Designing a nanobody against a predicted DNA-binding protein from Desulfobacula

The target is a predicted DNA-binding protein from Desulfobacula, or possibly one domain of it: MDTATFIKVSRKALGLTQDQLSPLINKKRYNISFYESGKTTPPGDVVLKIIQLRFPELCLSDTHSKSEDNPKTGKKQTESPKMLVA

The starting binder is a nanobody, numbered sequentially along its chain: QVQLVQSGGGLVQAGGSLRLSCAASVRFATVLNMGWYRQAPGKQRELVADISINGNTNYADSGKGRFTISRDNAKNTVYLQMNRLKPEDTAVYYCHAEYVYRRRSEAWGQGTQVTVSS

All structures and binding effects here are computed, not measured.

Q: The starting design is the first reference. In its CDR1 loop, F28 rests against target P56 and L60, and L32 against target L24. Is predicted binding lower or higher after F28Y+L32F?

A: Neither; it is essentially the same, so the reference stays. The binder shifts, with Y28 only grazing target P56 while F32 reaches target L16 as well as L24. Packing lost at one position may offset packing gained at the other.

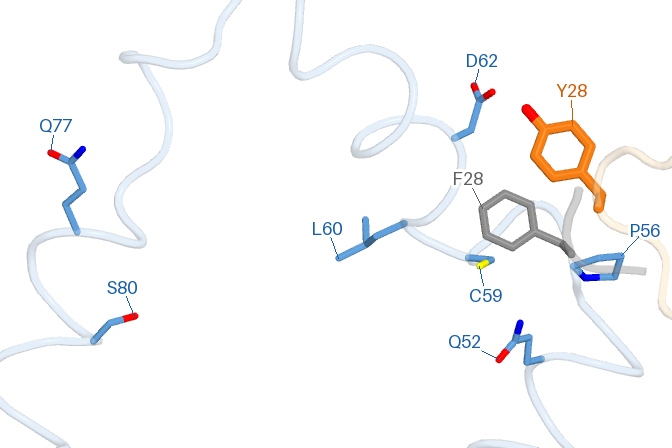
F28Y near target P56, C59 and L60, with the old side chain gray, the new one orange and target residues blue. Here and below, any dashes link polar atoms that lie close in one sampled model; the text follows the consensus of the predictions, so the two can differ.

Q: In CDR3, R102 has a backbone-to-backbone hydrogen bond with target L53, lies against target P56 and forms a salt bridge with target E57. R104 bonds backbone to backbone with target L14 and touches target L16. If R102G+R104K were the only difference from the reference, would predicted binding remain the same?

A: No, it would increase greatly, and this becomes the reference. The pose shifts. G102 keeps only the backbone bond, while K104 keeps the arginine's contacts. The salt bridge is evidently dispensable, and glycine's flexibility may help the loop settle, but neither substitution can be credited alone.

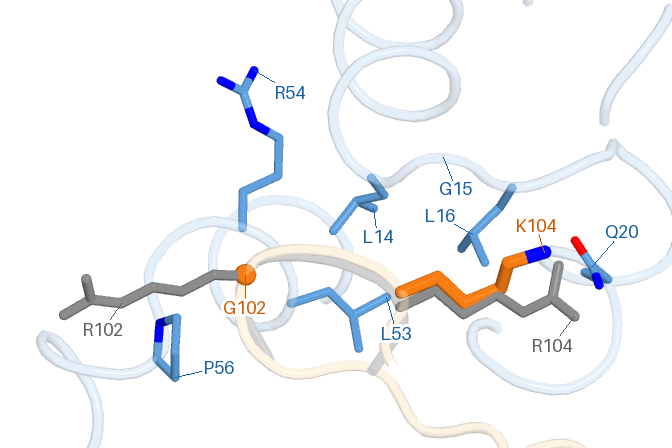
R102G+R104K with target L14, L16, L53 and P56.

Q: Binder R27 in CDR1 now has no lasting target contact, G102 bonds to the backbone of target L53, and K104 meets target L14 and L16. Does R27I+G102V+K104L improve predicted recognition of the target?

A: No, it worsens sharply, and the reference stays. The binder cannot be placed reliably. Branched valine might restrict the CDR3 backbone, though any of the substitutions could be responsible.

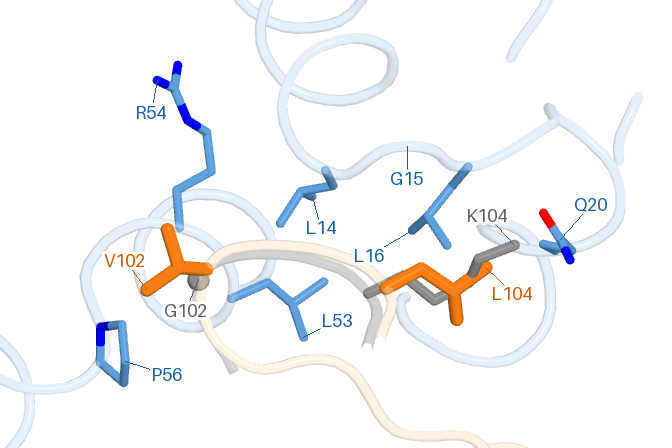
G102V+K104L with target L14, L16 and L53.

Q: Binder K104 bonds through its backbone to target L14 and leans on target L16. Is K104P likely to be harmful to binding?

A: Yes, it is predicted to be very harmful and is dropped. No dependable binding position emerges. Proline has no backbone NH and constrains the chain, so it probably disrupts the pairing with target L14 that both arginine and lysine allow.

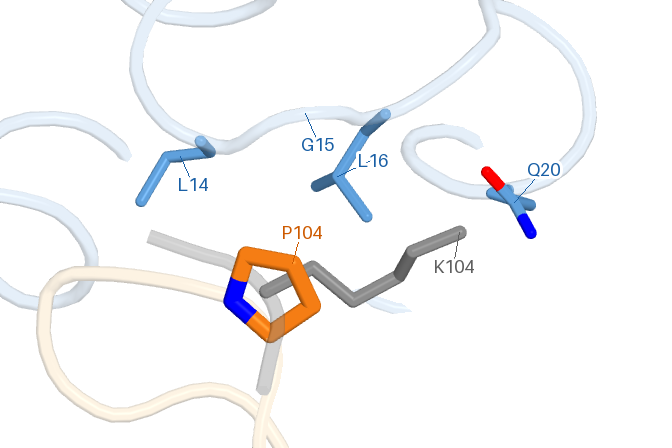
K104P beside target L14, G15 and L16.

Q: Binder R27 makes no consistent contact with the target. What is the predicted binding consequence of R27N?

A: None. The reference is unchanged. N27 also stays free of the target. The starting design had a salt bridge from R27 to target D62, but the reference already lacks it, so there is probably little to lose.

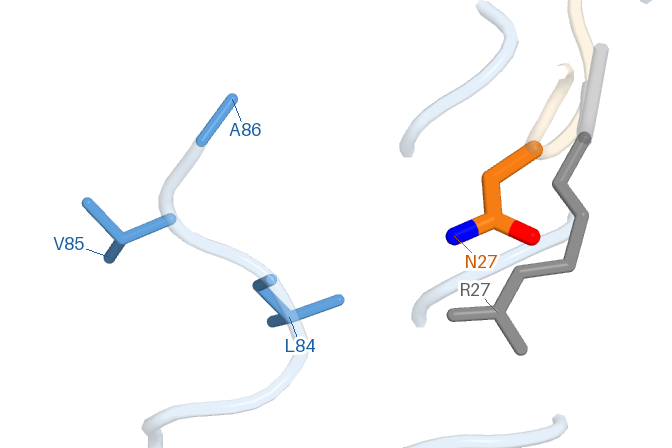
R27N with target L84, V85 and A86.

Q: Binder A29 in CDR1 has no stable contact, G102 bonds to the backbone of target L53, and R103 in CDR3 lies against target L14. Is predicted binding lower or higher after A29R+G102N+R103Y?

A: Much lower, so the reference stays. The modelled complex is too uncertain to show contacts. Altering neighboring CDR3 residues may disturb the loop's backbone bonds, but A29R cannot be ruled out.

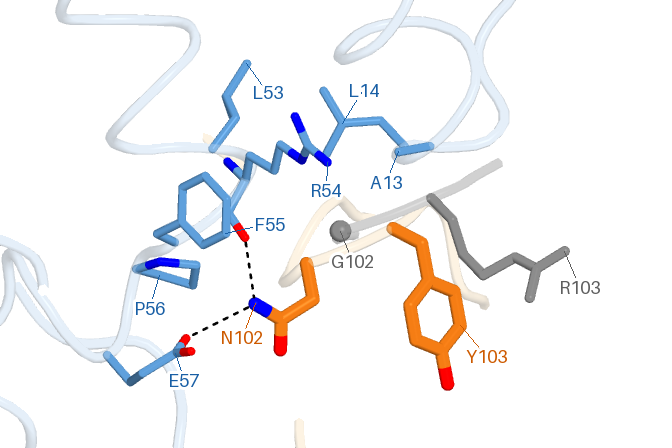
G102N+R103Y near target L14, L53 and P56.

Q: Binder V26 in CDR1 makes no regular contact, N54 in CDR2 brushes target P23, and V100 in CDR3 sits against target L16. If V26L+N54L+V100L were the only difference from the reference, would predicted binding remain the same?

A: No, it would fall steeply, and the set is discarded. The binder finds no convincing position. One possibility is that leucine is too long for the space that valine fills.

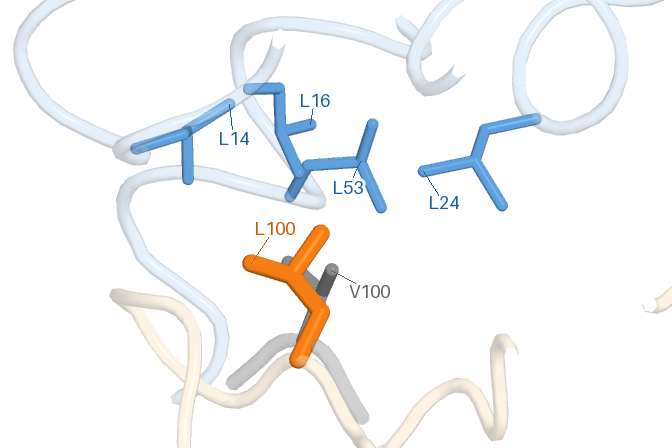
V100L among target L14, L16, L24 and L53.

Q: Binder V26 does not engage the target. Does V26L alone improve predicted recognition?

A: No; it is essentially unaffected, and the reference stays. L26 does not engage the target either. The previous loss therefore probably comes from N54L, V100L or the combination.

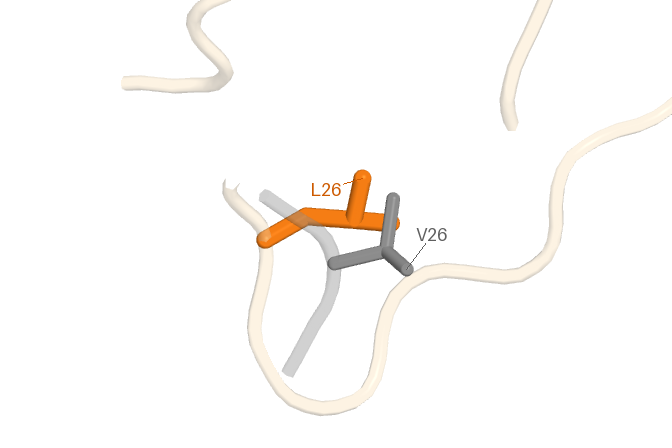
V26L, with the old binder laid onto the new pose and no target residue close enough to draw.

Q: Binder Y101 in CDR3 rests its ring against target P56. Is Y101T likely to be harmful to binding?

A: Yes, the predicted harm is large, and tyrosine is kept. T101 only skims target L53 and P56. Aromatic rings sit well against proline, and threonine is probably too small to replace that surface.

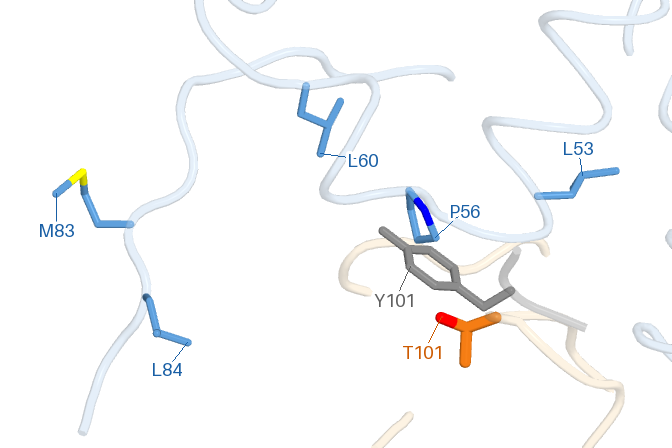
Y101T near target L53, P56 and L60.

Q: Binder L32 touches target L24, N54 lightly meets target P23, and R103 lies against target L14. What is the predicted binding consequence of L32Q+N54W+R103Y?

A: Decline. It is a large one, and the reference stays. No reliable arrangement of the complex is found. Polar glutamine may suit target L24 poorly, or the new aromatic rings may not fit; this trial cannot separate those causes.

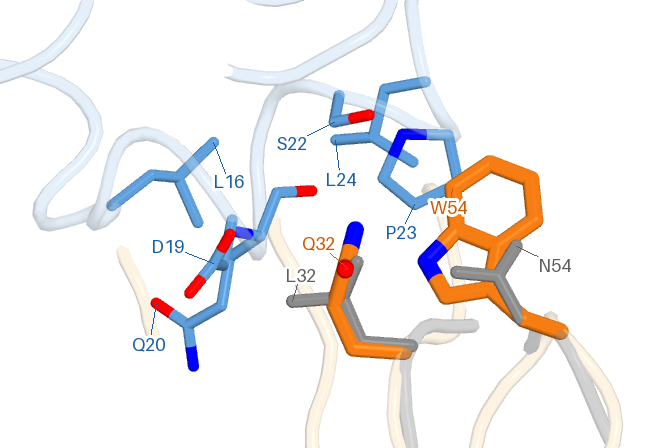
L32Q+N54W near target Q20, P23 and L24, with the variant laid onto the earlier design's pose.

Q: Binder F28 now leans on target L60. Is predicted binding lower or higher after F28L?

A: Higher, and this becomes the reference. L28 keeps the contact with target L60 and also reaches target P56 and E57. Leucine remains hydrophobic and may fit this helix surface more closely than a flat, rigid ring.

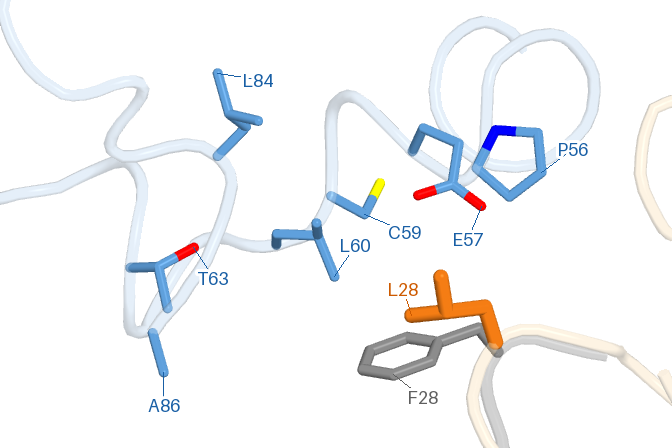
F28L with target P56, E57 and L60.

Q: In CDR1, T30 just grazes target L24 and L53, and V31 has no persistent contact. Binder N54 now rests against target P23. If T30R+V31F+N54K were the only difference from the reference, would predicted binding remain the same?

A: No, it would increase, and all three enter the reference. R30 lies along target L24 and L53 and hydrogen-bonds to the backbone of target L24. F31 makes no lasting contact, K54 only brushes target P23, and binder L28 loses target P56. Arginine's long stem and hydrogen-bonding tip offer the most visible explanation, although T30R is not isolated.

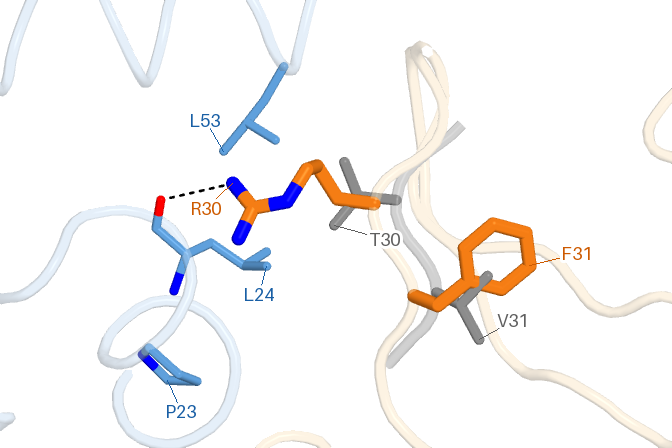
T30R+V31F near target P23, L24 and L53.

Q: Binder R30 bonds to the backbone of target L24 and covers target L24 and L53. G102 bonds to the backbone of target L53, and R103 touches target L14. Does R30K+G102K+R103K improve predicted recognition?

A: No, it worsens, and the reference stays. K30 touches only target L53. K102 keeps the backbone bond and adds target P56, while K103 still meets target L14. Binder L28 and K54 also gain packing, against target P56 and P23 respectively. Losing the hold on target L24 may outweigh these additions.

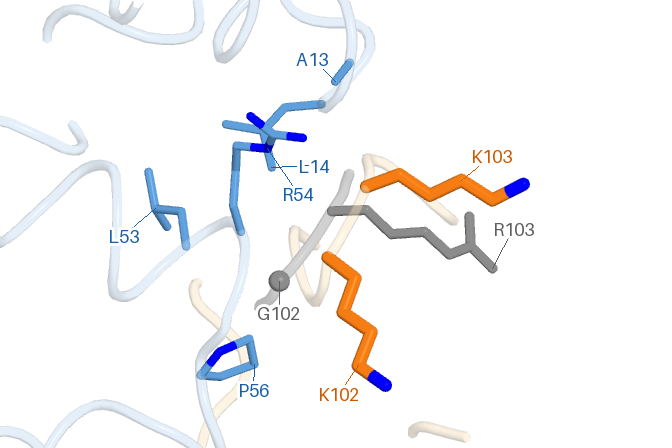
G102K+R103K with target L14, L53 and P56.

Q: Binder Y101 lies against target P56. Is Y101F likely to be harmful to binding?

A: Yes, a loss is predicted, so tyrosine stays. F101 still meets target P56, but the pose shifts. The hydroxyl appears to matter, though the contacts do not show why.

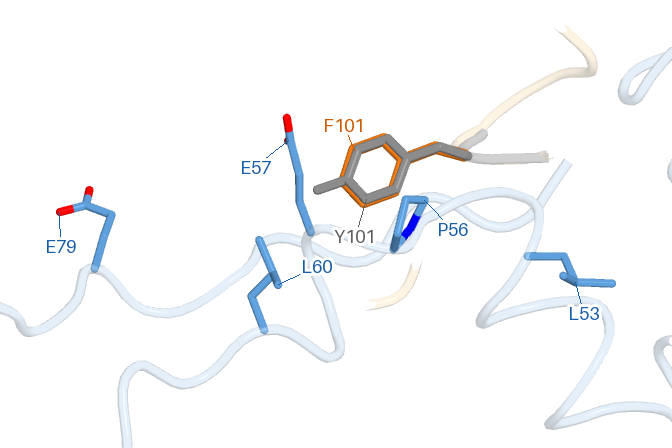
Y101F near target L53, P56 and E57.

Q: Binder R30 touches target L24 and L53 and bonds to the L24 backbone, while Y101 covers target P56. What is the predicted binding consequence of R30Y+Y101F?

A: Decline. The reference stays. Y30 keeps the packing but loses the hydrogen bond, and F101 touches target L60 as well as P56. Y101F is already unfavorable alone, so the effect of R30Y is unclear.

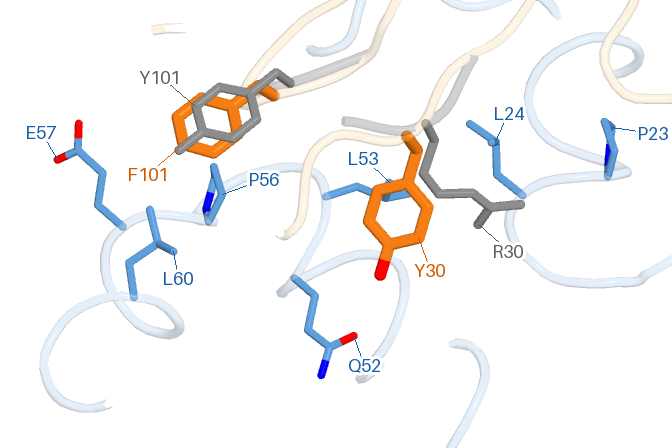
R30Y+Y101F with target L24, L53, P56 and L60.

Q: Binder L28 touches target L60, and V100 nestles among target L16, L24 and L53. Is predicted binding lower or higher after L28G+V100M?

A: Far lower, and the pair is dropped. The binder's placement becomes uncertain. Glycine removes a hydrophobic side chain, and methionine may crowd the target's leucines. Either could explain the loss.

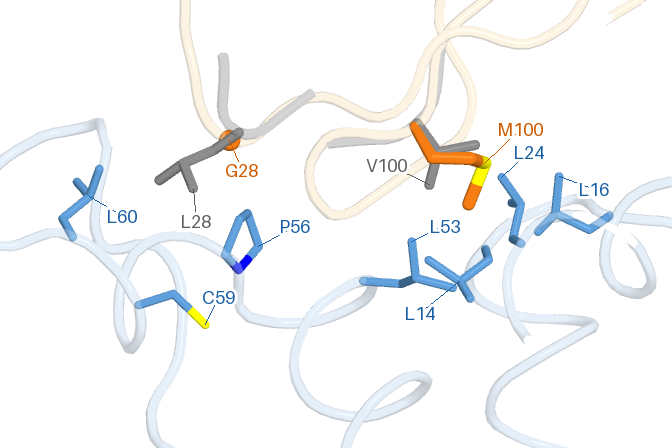
L28G+V100M near target L16, L24, L53 and L60, with the variant laid onto the earlier design's pose.

Q: Binder R30 engages target L24 and L53, G102 bonds to the backbone of target L53, and R103 meets target L14. If R30L+G102F+R103Y were the only difference from the reference, would predicted binding remain the same?

A: No, it would decrease greatly, and the reference stays. No trustworthy complex is obtained. Leucine cannot make the side-chain hydrogen bond of R30, and adjacent rings may crowd CDR3. R103Y recurs in sets with large predicted losses but is never tried alone.

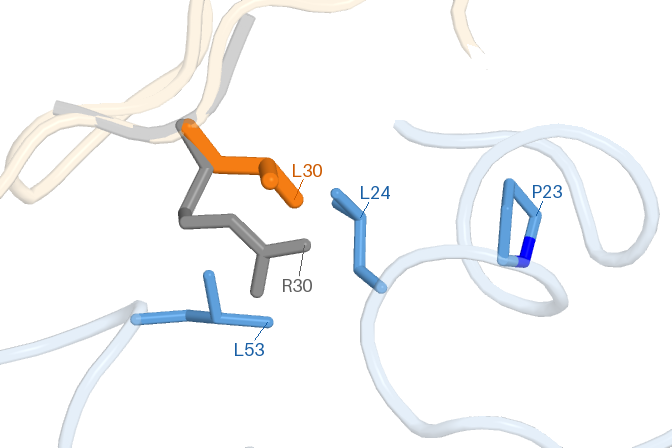
R30L near target P23, L24 and L53, with the variant laid onto the earlier design's pose.

Q: Binder K54 makes slight contact with target P23, and Y101 rests against target P56. Does K54E+Y101N improve predicted recognition?

A: No, it worsens, and the reference stays. E54 sits against target P23, but N101 only skims target L53 and P56. Binder L28 regains target P56, while R30 loses its bond to target L24. As with threonine, losing the ring at binder position 101 is a plausible cause, though K54E may contribute.

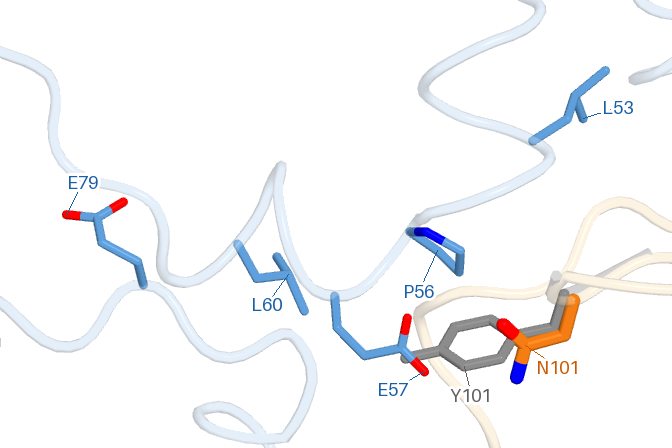
Y101N near target L53, P56 and E57.

The best design carries F28L+T30R+V31F+N54K+R102G+R104K. It has a confidently modelled interface and is predicted to bind far better than the start.

Its sequence is: QVQLVQSGGGLVQAGGSLRLSCAASVRLARFLNMGWYRQAPGKQRELVADISIKGNTNYADSGKGRFTISRDNAKNTVYLQMNRLKPEDTAVYYCHAEYVYGRKSEAWGQGTQVTVSS

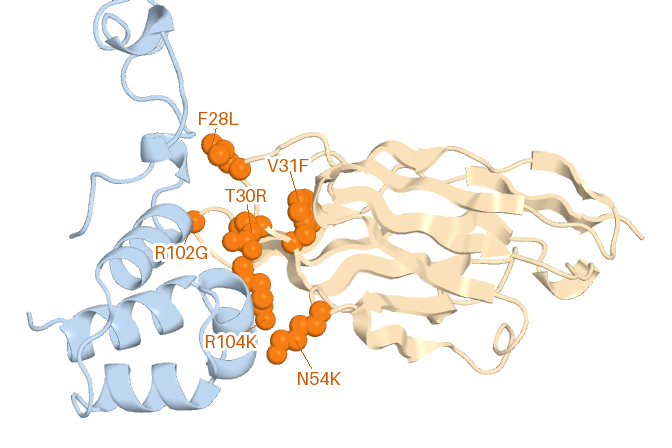
The whole final complex, with the target pale blue, the binder pale orange and side chains that differ from the start as orange spheres.

The predictions favor a binder that covers the target's leucines and prolines and hydrogen-bonds to its backbone. In CDR3, they favor a compact hydrophobic V100 among target L16, L24 and L53, and tyrosine at 101 against target P56. Binder G102 and K104 make backbone bonds to target L53 and L14 respectively, while the long side chains of R103 and K104 lie against target L14 and L16.

In CDR1, leucine is favored over phenylalanine at 28, beside target L60. Arginine at 30 offers both packing against target L24 and L53 and a bond to the L24 backbone. Hydrophobic L32 meets target Q20 and L24, and I53 in CDR2 covers target P23, though it is never varied. Binder positions 26 and 27 tolerate the single substitutions tried, with no predicted gain.

The predictions argue most directly against proline at binder position 104 and against replacing Y101, even with phenylalanine. Longer side chains at 100, other residues in place of G102, tyrosine at 103, glycine at 28 and glutamine at 32 also call for caution, although those losses come only from combined substitutions.